Scientist: The target is TsaE, a bacterial protein that helps make the tRNA modification threonylcarbamoyladenosine.

Its sequence is: MPDVKLQKFEPESFESDSPRNTELIAEEFAKRLKPSDFIALNGPLGAGKTKFTSGIIRFFCGDTIAASPTYSIMNNYRCGGININHFDFYRLKNVCDLENCGFFDSLESGNMTIAEWTDTVKIDYRKYAAGNYYSINIGIIRSKKNKEKRNIKIEKIL

The starting minibinder, 64 residues long, is: SLTLAEIRRRLLATTWPRDFLRALNAFLESGQIDQAEAAEILAAWRAEMKRERERYGLTKEDMA

A model of the two together, with the target as the first chain:
Amino acid sequence: MPDVKLQKFEPESFESDSPRNTELIAEEFAKRLKPSDFIALNGPLGAGKTKFTSGIIRFFCGDTIAASPTYSIMNNYRCGGININHFDFYRLKNVCDLENCGFFDSLESGNMTIAEWTDTVKIDYRKYAAGNYYSINIGIIRSKKNKEKRNIKIEKIL
Amino acid sequence: SLTLAEIRRRLLATTWPRDFLRALNAFLESGQIDQAEAAEILAAWRAEMKRERERYGLTKEDMA
């Protein structure tokens, strides 16, 4: 009887002391990404989710400036052999809003998905990943010295 | 009160996308279904709409 073992994925944690450092961590992370991967980004407002996204987009697209699509809900980046759909769910209330904004239709494209604020609409996003699924959580580490750092936790979930 | 199975059956009988989403949201806002249940029903409805498009040779735009 073959013993089917679940592949264990250890979370990676990084500290970032600046927005630029957050971008650099994201650029390094982006090296492992494949075209249809799904990246879920969560963390409090101002934690650096969009700066992390900018690092991923810079890796694939060069000097393209990523802006959070909080009001437009989605931006698309076409970067040679890679297409990226960037979502921000901050203003969404429920799964009906995901349908209305075209999220489910976008999954048929085979594009990479970067979704900020997936915790706002609590459904199982792993079902929708055509490639690998990454959960990224960015926390703020406050210090008495007025230095704010970020803890960036990256988990690959199959 | 309605059971999940009854709610699901009523929602999947809805053919027009606007009517479906309006009804789905109403059941969500009233608390009769949760997000996970709504996501399952939406997935089932999308699958049926895809089968209908393929049966008649239609695009998503044709059925919107």
């Amino acid at each position: 009887m073959p013993d089917v073992k679940l592949q264990k994925f250890e979370p990676e944690s990084f500290e970032s002391d600046s927005p630029r450092n957050t971008e650099l961590i994201a650029e390094e992370f982006a090296k492992r990404l494949k075209p249809s991967d799904f990246i879920a980004l969560n963390g409090p407002l101002g934690a650096g989710k969009t700066k992390f996204t900018s690092g991923i987009i810079r890796f694939f697209c060069g000097d393209t400036i990523a802006a959070s699509p909080t009001y437009s809900i989605m931006n698309n980046y076409r970067c040679g052999g890679i297409n990226i759909n960037h979502f921000d769910f901050y203003r969404l209330k429920n799964v009906c809003d995901l349908e209305n904004c075209g999220f489910f239709d976008s999954l048929e494209s085979g594009n990479m998905t970067i979704a900020e604020w997936t915790d706002t609409v609590k459904i199982d996003y792993r079902k929708y990943a055509a490639g690998n699924y990454y959960s990224i959580n960015i926390g703020i580490i406050r210090s008495k010295k007025n230095k704010e750092k970020r803890n960036i936790k990256i988990e690959k979930i199959l | 009160s309605l059971t999940l199975a009854e709610i699901r059956r009523r929602l999947l009988a809805t053919t027009w996308p606007r009517d479906f989403l309006r009804a789905l949201n109403a059941f969500l806002e009233s608390g009769q279904i949760d997000q996970a249940e709504a996501a399952e029903i939406l997935a089932a409805w999308r699958a049926e709409m895809k089968r209908e498009r393929e049966r008649y040779g239609l695009t998503k735009e044709d059925m919107a």

What is the site like?

Colleague: The binder is modelled against a largely helical patch, where the target's acidic Glu99, Asp105 and Glu108 accompany nonpolar Val95, Cys96 and Phe104 and polar Asn94. The structures and binding effects, however plausible, are all computed rather than measured.

Scientist: The first trial is Gln35Asn, in the binder's third helix. Gln35 rests against target Asn94 and hydrogen-bonds to the backbone of target Val95. Could the change weaken the interaction?

Colleague: Unlikely; it is predicted to strengthen it, and this becomes the current lead. Asn35 keeps both contacts, so they don't explain the gain. Perhaps the shorter amide gives up less freedom on binding.

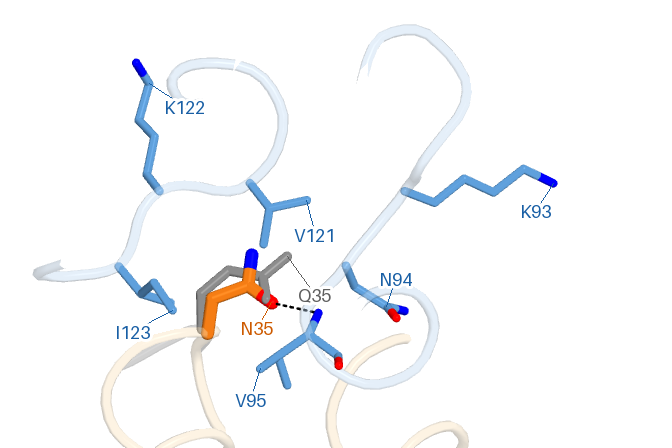
Gln35Asn near target Asn94, Val95 and Val121, with the old side chain gray, the new one orange and target residues blue. Only one of the repeated predictions is pictured each time, with dashes for its possible hydrogen bonds; some don't hold up in repeat predictions, and the text doesn't count them.

Scientist: In the binder's second helix, Leu21 lies against target Glu99. Is Leu21Arg predicted to improve on the current lead?

Colleague: No, it is a predicted step backward, so leucine stays. Arginine keeps the contact and adds a salt bridge to target Glu99, which may not repay the cost of partly burying a charge.

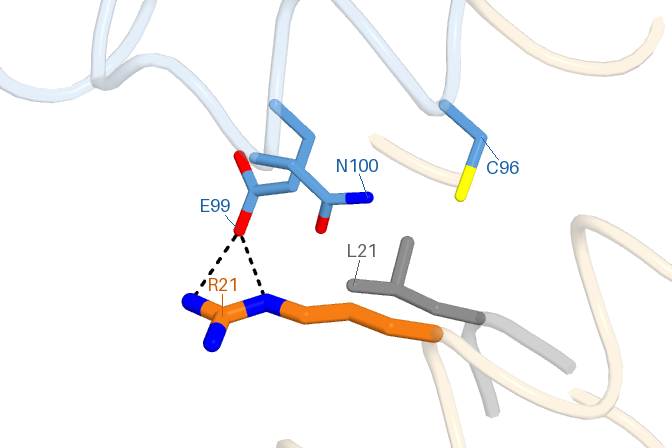
Leu21Arg beside target Cys96, Glu99 and Asn100.

Scientist: Leu21Tyr replaces the same leucine against target Glu99. Tighter or looser binding?

Colleague: Looser, by prediction, and it is dropped. Tyrosine touches target Glu99 and hydrogen-bonds to it, but the ring may fit this space less well than leucine.

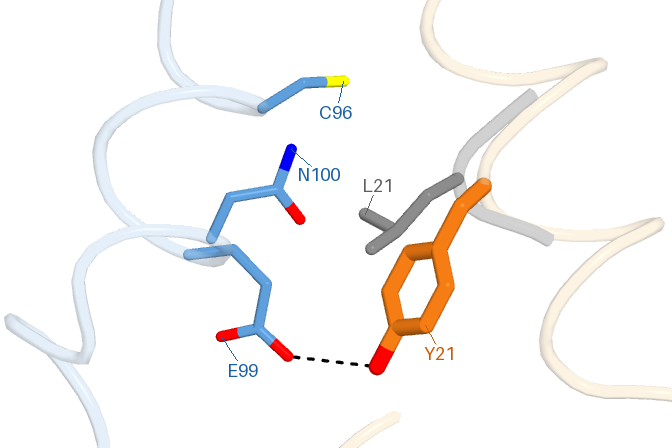
Leu21Tyr with target Cys96, Glu99 and Asn100.

Scientist: Binder Pro17, also in the second helix, has no stable contact with the target. Give me a call on Pro17Arg: keep, cut, or indifferent?

Colleague: Keep; predicted binding improves. Arg17 lies against target Glu99 and forms a salt bridge with it. The likely advantage is that it reaches this acid without sacrificing binder Leu21.

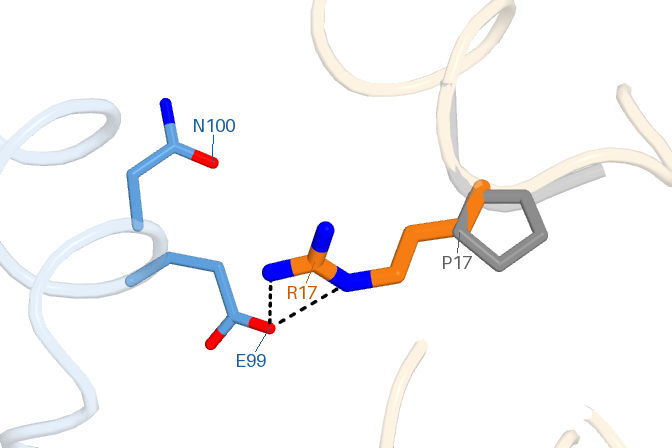
Pro17Arg near target Glu99 and Asn100.

Scientist: With Arg17 in the current lead, binder Leu21 still touches target Glu99. Could Leu21Tyr weaken the interaction in this setting?

Colleague: Yes, it is predicted to weaken it greatly, so Leu21 remains. The binder can no longer be placed reliably, leaving no contacts to interpret. Crowding between the ring and binder Arg17 is one possibility.

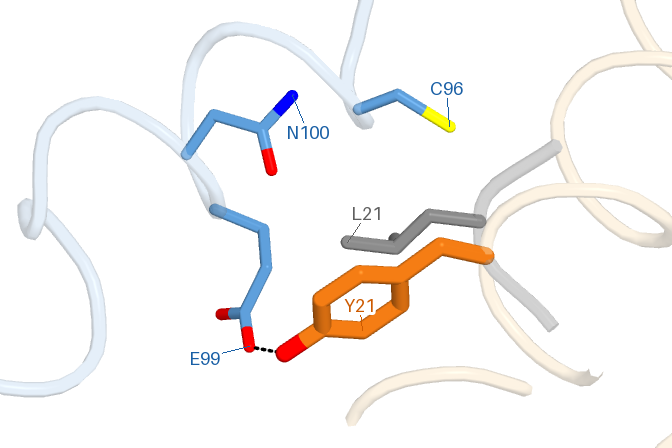
Leu21Tyr again, with target Cys96, Glu99 and Asn100.

Scientist: Ala38, in the binder's third helix, just grazes target Val95. Is Ala38Ile expected to be an improvement?

Colleague: No, the prediction is a large step backward, and alanine stays. How this variant sits on the target is uncertain. A bulky, branched side chain may simply lack room here.

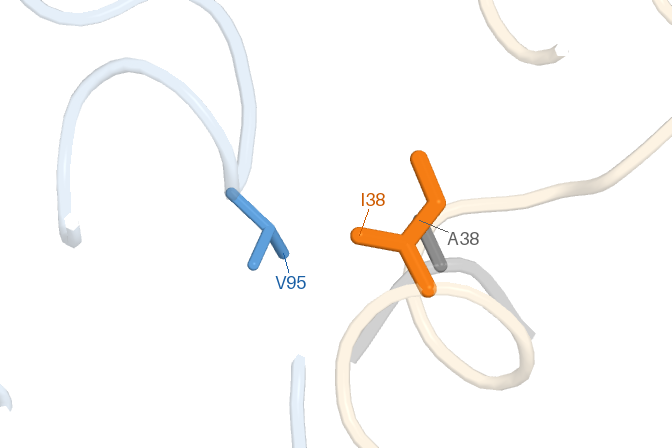
Ala38Ile next to target Val95.

Scientist: Further along that helix, binder Ala47 makes no lasting target contact. Tighter or looser after Ala47Pro?

Colleague: Tighter, as computed, so it joins the current lead. Pro47 makes no lasting contact either, but binder Arg17 gains a hydrogen bond to target Asn100, while binder Lys60 loses its salt bridge to target Glu108. Proline tends to bend helices, so the benefit may come from a shift in the binder's shape.

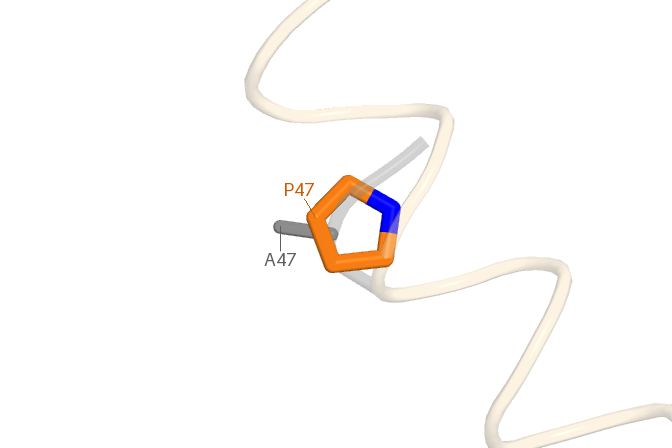
Ala47Pro, with no target residue close enough to show.

Scientist: Its neighbour, binder Arg46, forms salt bridges with target Glu99, Asp105 and Glu108 and leans on target Phe104. Keep, cut, or indifferent on Arg46Gly?

Colleague: Cut; predicted binding worsens sharply. Glycine holds none of those contacts, and binder Arg17 loses a hydrogen bond to the backbone of target Glu99. Arg46 probably anchors the binder on the acidic cluster.

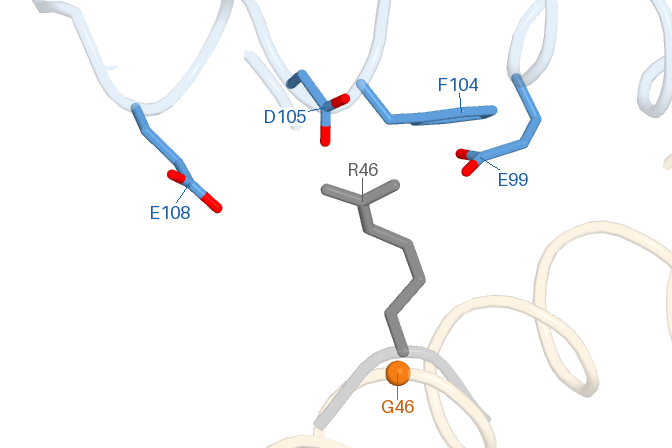
Arg46Gly with target Glu99, Phe104, Asp105 and Glu108.

Scientist: Binder Ala43, a helical turn earlier, has no consistent contact with the target. Could Ala43Met weaken the interaction?

Colleague: Unlikely; it is expected to strengthen it, and it is carried forward. Met43 nestles against target Phe104 and Tyr128, and binder Ala39 now meets that tyrosine too, though binder Arg17 loses its hydrogen bond to the target's Glu99 backbone. A flexible nonpolar chain seems to cover aromatic surface that alanine cannot reach.

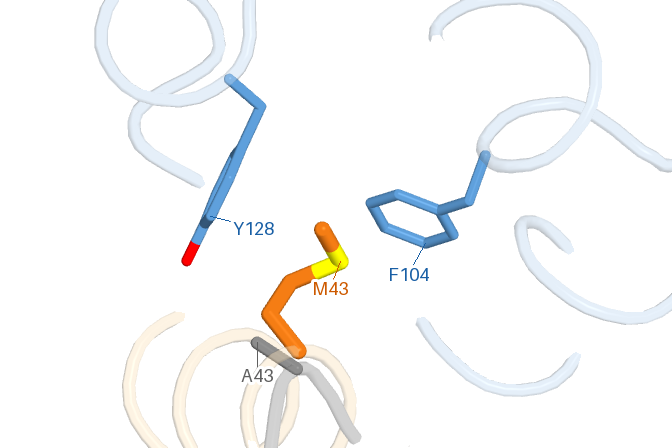
Ala43Met beside target Phe104 and Tyr128.

Scientist: Trp16 sits in a binder loop without a steady partner on the target. Is Trp16Ser predicted to improve on the current lead?

Colleague: No, they are predicted to be roughly equal, so Trp16 stays. Serine finds no partner either. Binder Lys60 loses its salt bridge to target Asp105, which suggests that bridge contributes little.

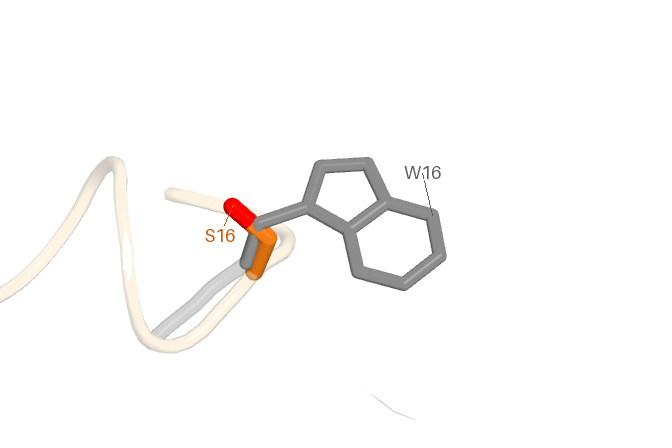
Trp16Ser, with no target residue near enough to draw.

Scientist: Tyr56, in the binder's third helix, also lacks a stable target contact. Tighter or looser after Tyr56Phe?

Colleague: Looser in the prediction, so tyrosine is retained. Phe56 doesn't engage the target either, and the contacts offer no explanation. The hydroxyl might support the binder's own fold.

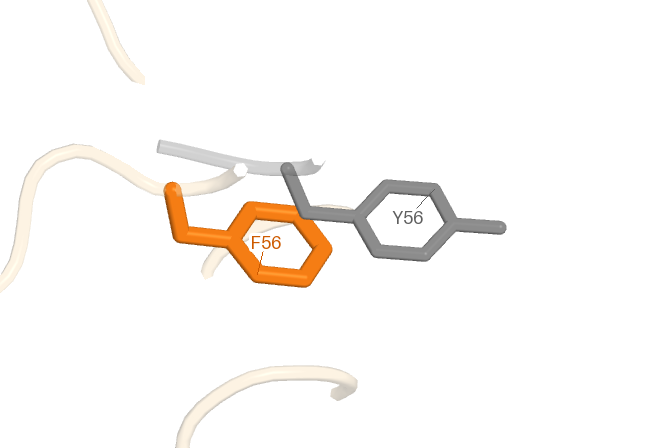
Tyr56Phe, with no target residue within drawing range.

Scientist: Back to binder Arg46, with its three salt bridges and its contact with target Phe104. What is your call on Arg46Pro?

Colleague: Cut; modelled binding is far worse. Proline keeps none of those contacts. Binder Ala39 also parts from target Tyr128, and binder Lys60 from target Asp105. As with glycine, losing the charged anchor is the likely cause, perhaps compounded by helix distortion.

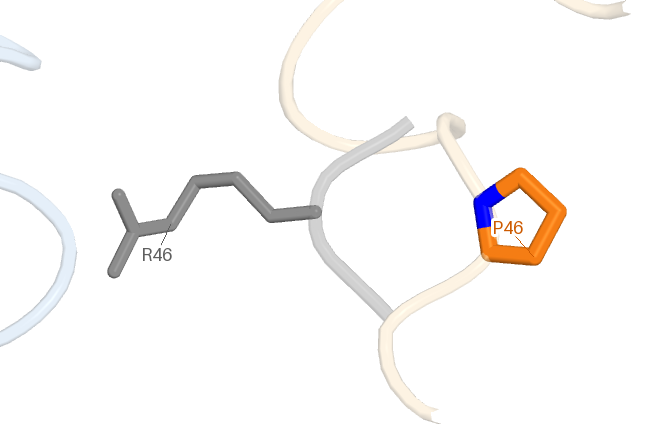
Arg46Pro, with the old binder laid onto the new pose and no target residue close enough to show.

Scientist: In the second helix, binder Leu24 presses against target Cys96. Could Leu24Ala weaken the interaction?

Colleague: Unlikely; predicted binding stays similar, and the current lead stands. Alanine only brushes target Cys96, but binder Leu21 now contacts that cysteine, possibly compensating.

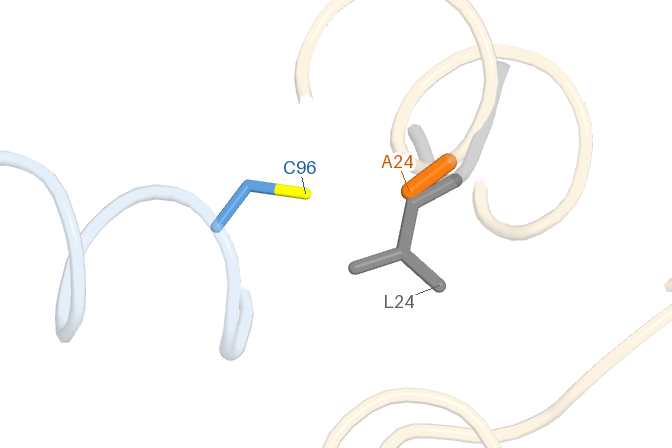
Leu24Ala next to target Cys96.

Scientist: Binder Thr14 is a loop residue with no persistent target contact. Is Thr14Ile an expected improvement?

Colleague: No, it is computed to be about equal, and it isn't adopted. Isoleucine also stays clear of the target, so its extra nonpolar surface presumably has nothing to cover.

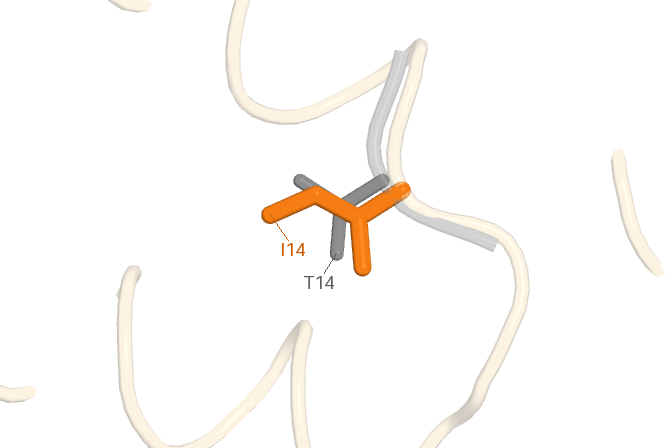
Thr14Ile, with no target residue near enough to appear.

Scientist: Lys60, in a binder loop, forms a salt bridge with target Asp105. Tighter or looser after Lys60Arg?

Colleague: Neither, really, by prediction, so lysine stays. Arginine makes the same bridge, and either positive side chain appears to serve.

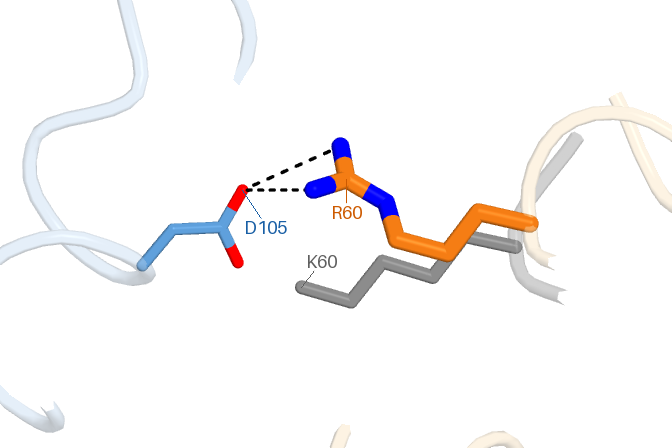
Lys60Arg beside target Asp105.

Scientist: Binder Met43 rests on target Phe104 and Tyr128. Keep, cut, or indifferent on Met43Glu?

Colleague: Cut; predicted binding falls steeply. Glutamate forms a salt bridge with target Lys127 and touches and hydrogen-bonds to target Tyr128, but leaves target Phe104. Binder Asn35 stops packing against target Val95 and Val121, and binder Ala38 against Val95, although binder Leu42 and Lys60 gain contacts. The new polar bonds probably cannot make up for lost nonpolar packing and a negative charge near an acidic patch.

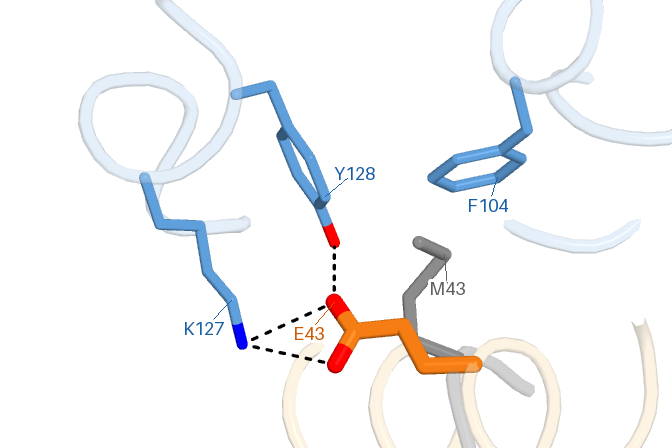
Met43Glu with target Phe104, Lys127 and Tyr128.

Scientist: Which design comes out best overall?

Colleague: The one carrying Pro17Arg + Gln35Asn + Ala43Met + Ala47Pro. It is predicted to bind far better than the start, with a confidently modelled interface.

Its sequence is: SLTLAEIRRRLLATTWRRDFLRALNAFLESGQIDNAEAAEILMAWRPEMKRERERYGLTKEDMA

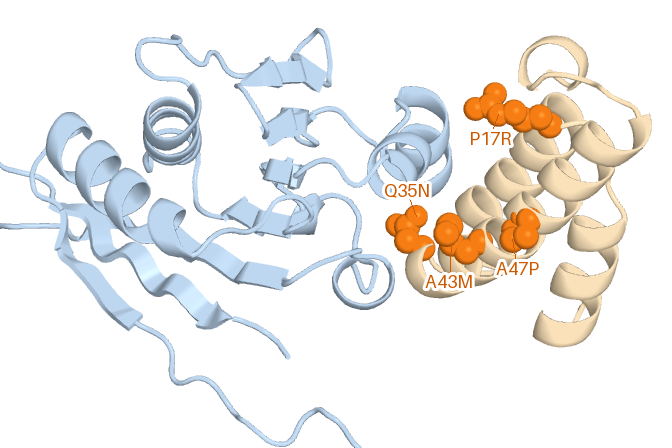
The whole final complex, with the target pale blue, the binder pale orange and side chains that differ from the start as orange spheres.

Scientist: So what does this target want from a binder?

Colleague: The predictions favor well-placed positive charge beside snug nonpolar packing. Binder Arg46 engages target Glu99, Asp105 and Glu108, while binder Arg17 reaches target Glu99 and Asn100. Binder Leu42 and Met43 cover target Phe104, with the methionine extending to target Tyr128.

Around target Val95, they favor compact binder residues: Asn35 for the backbone hydrogen bond, and alanine at 38. Leucine suits binder position 21, while Pro47 and Tyr56 seem to help indirectly. Binder Asn25 and Leu28 meet target Asn94, and binder Glu40 pairs with target Lys127, but no trial tests their worth. Binder positions 14, 16, 24 and 60 tolerate the substitutions tried.

In the binder, the predictions argue against removing Arg46, enlarging Ala38 to isoleucine, dropping the Tyr56 hydroxyl, or placing arginine or tyrosine at 21 or glutamate at 43. An added salt bridge looks most useful when it leaves existing nonpolar packing in place.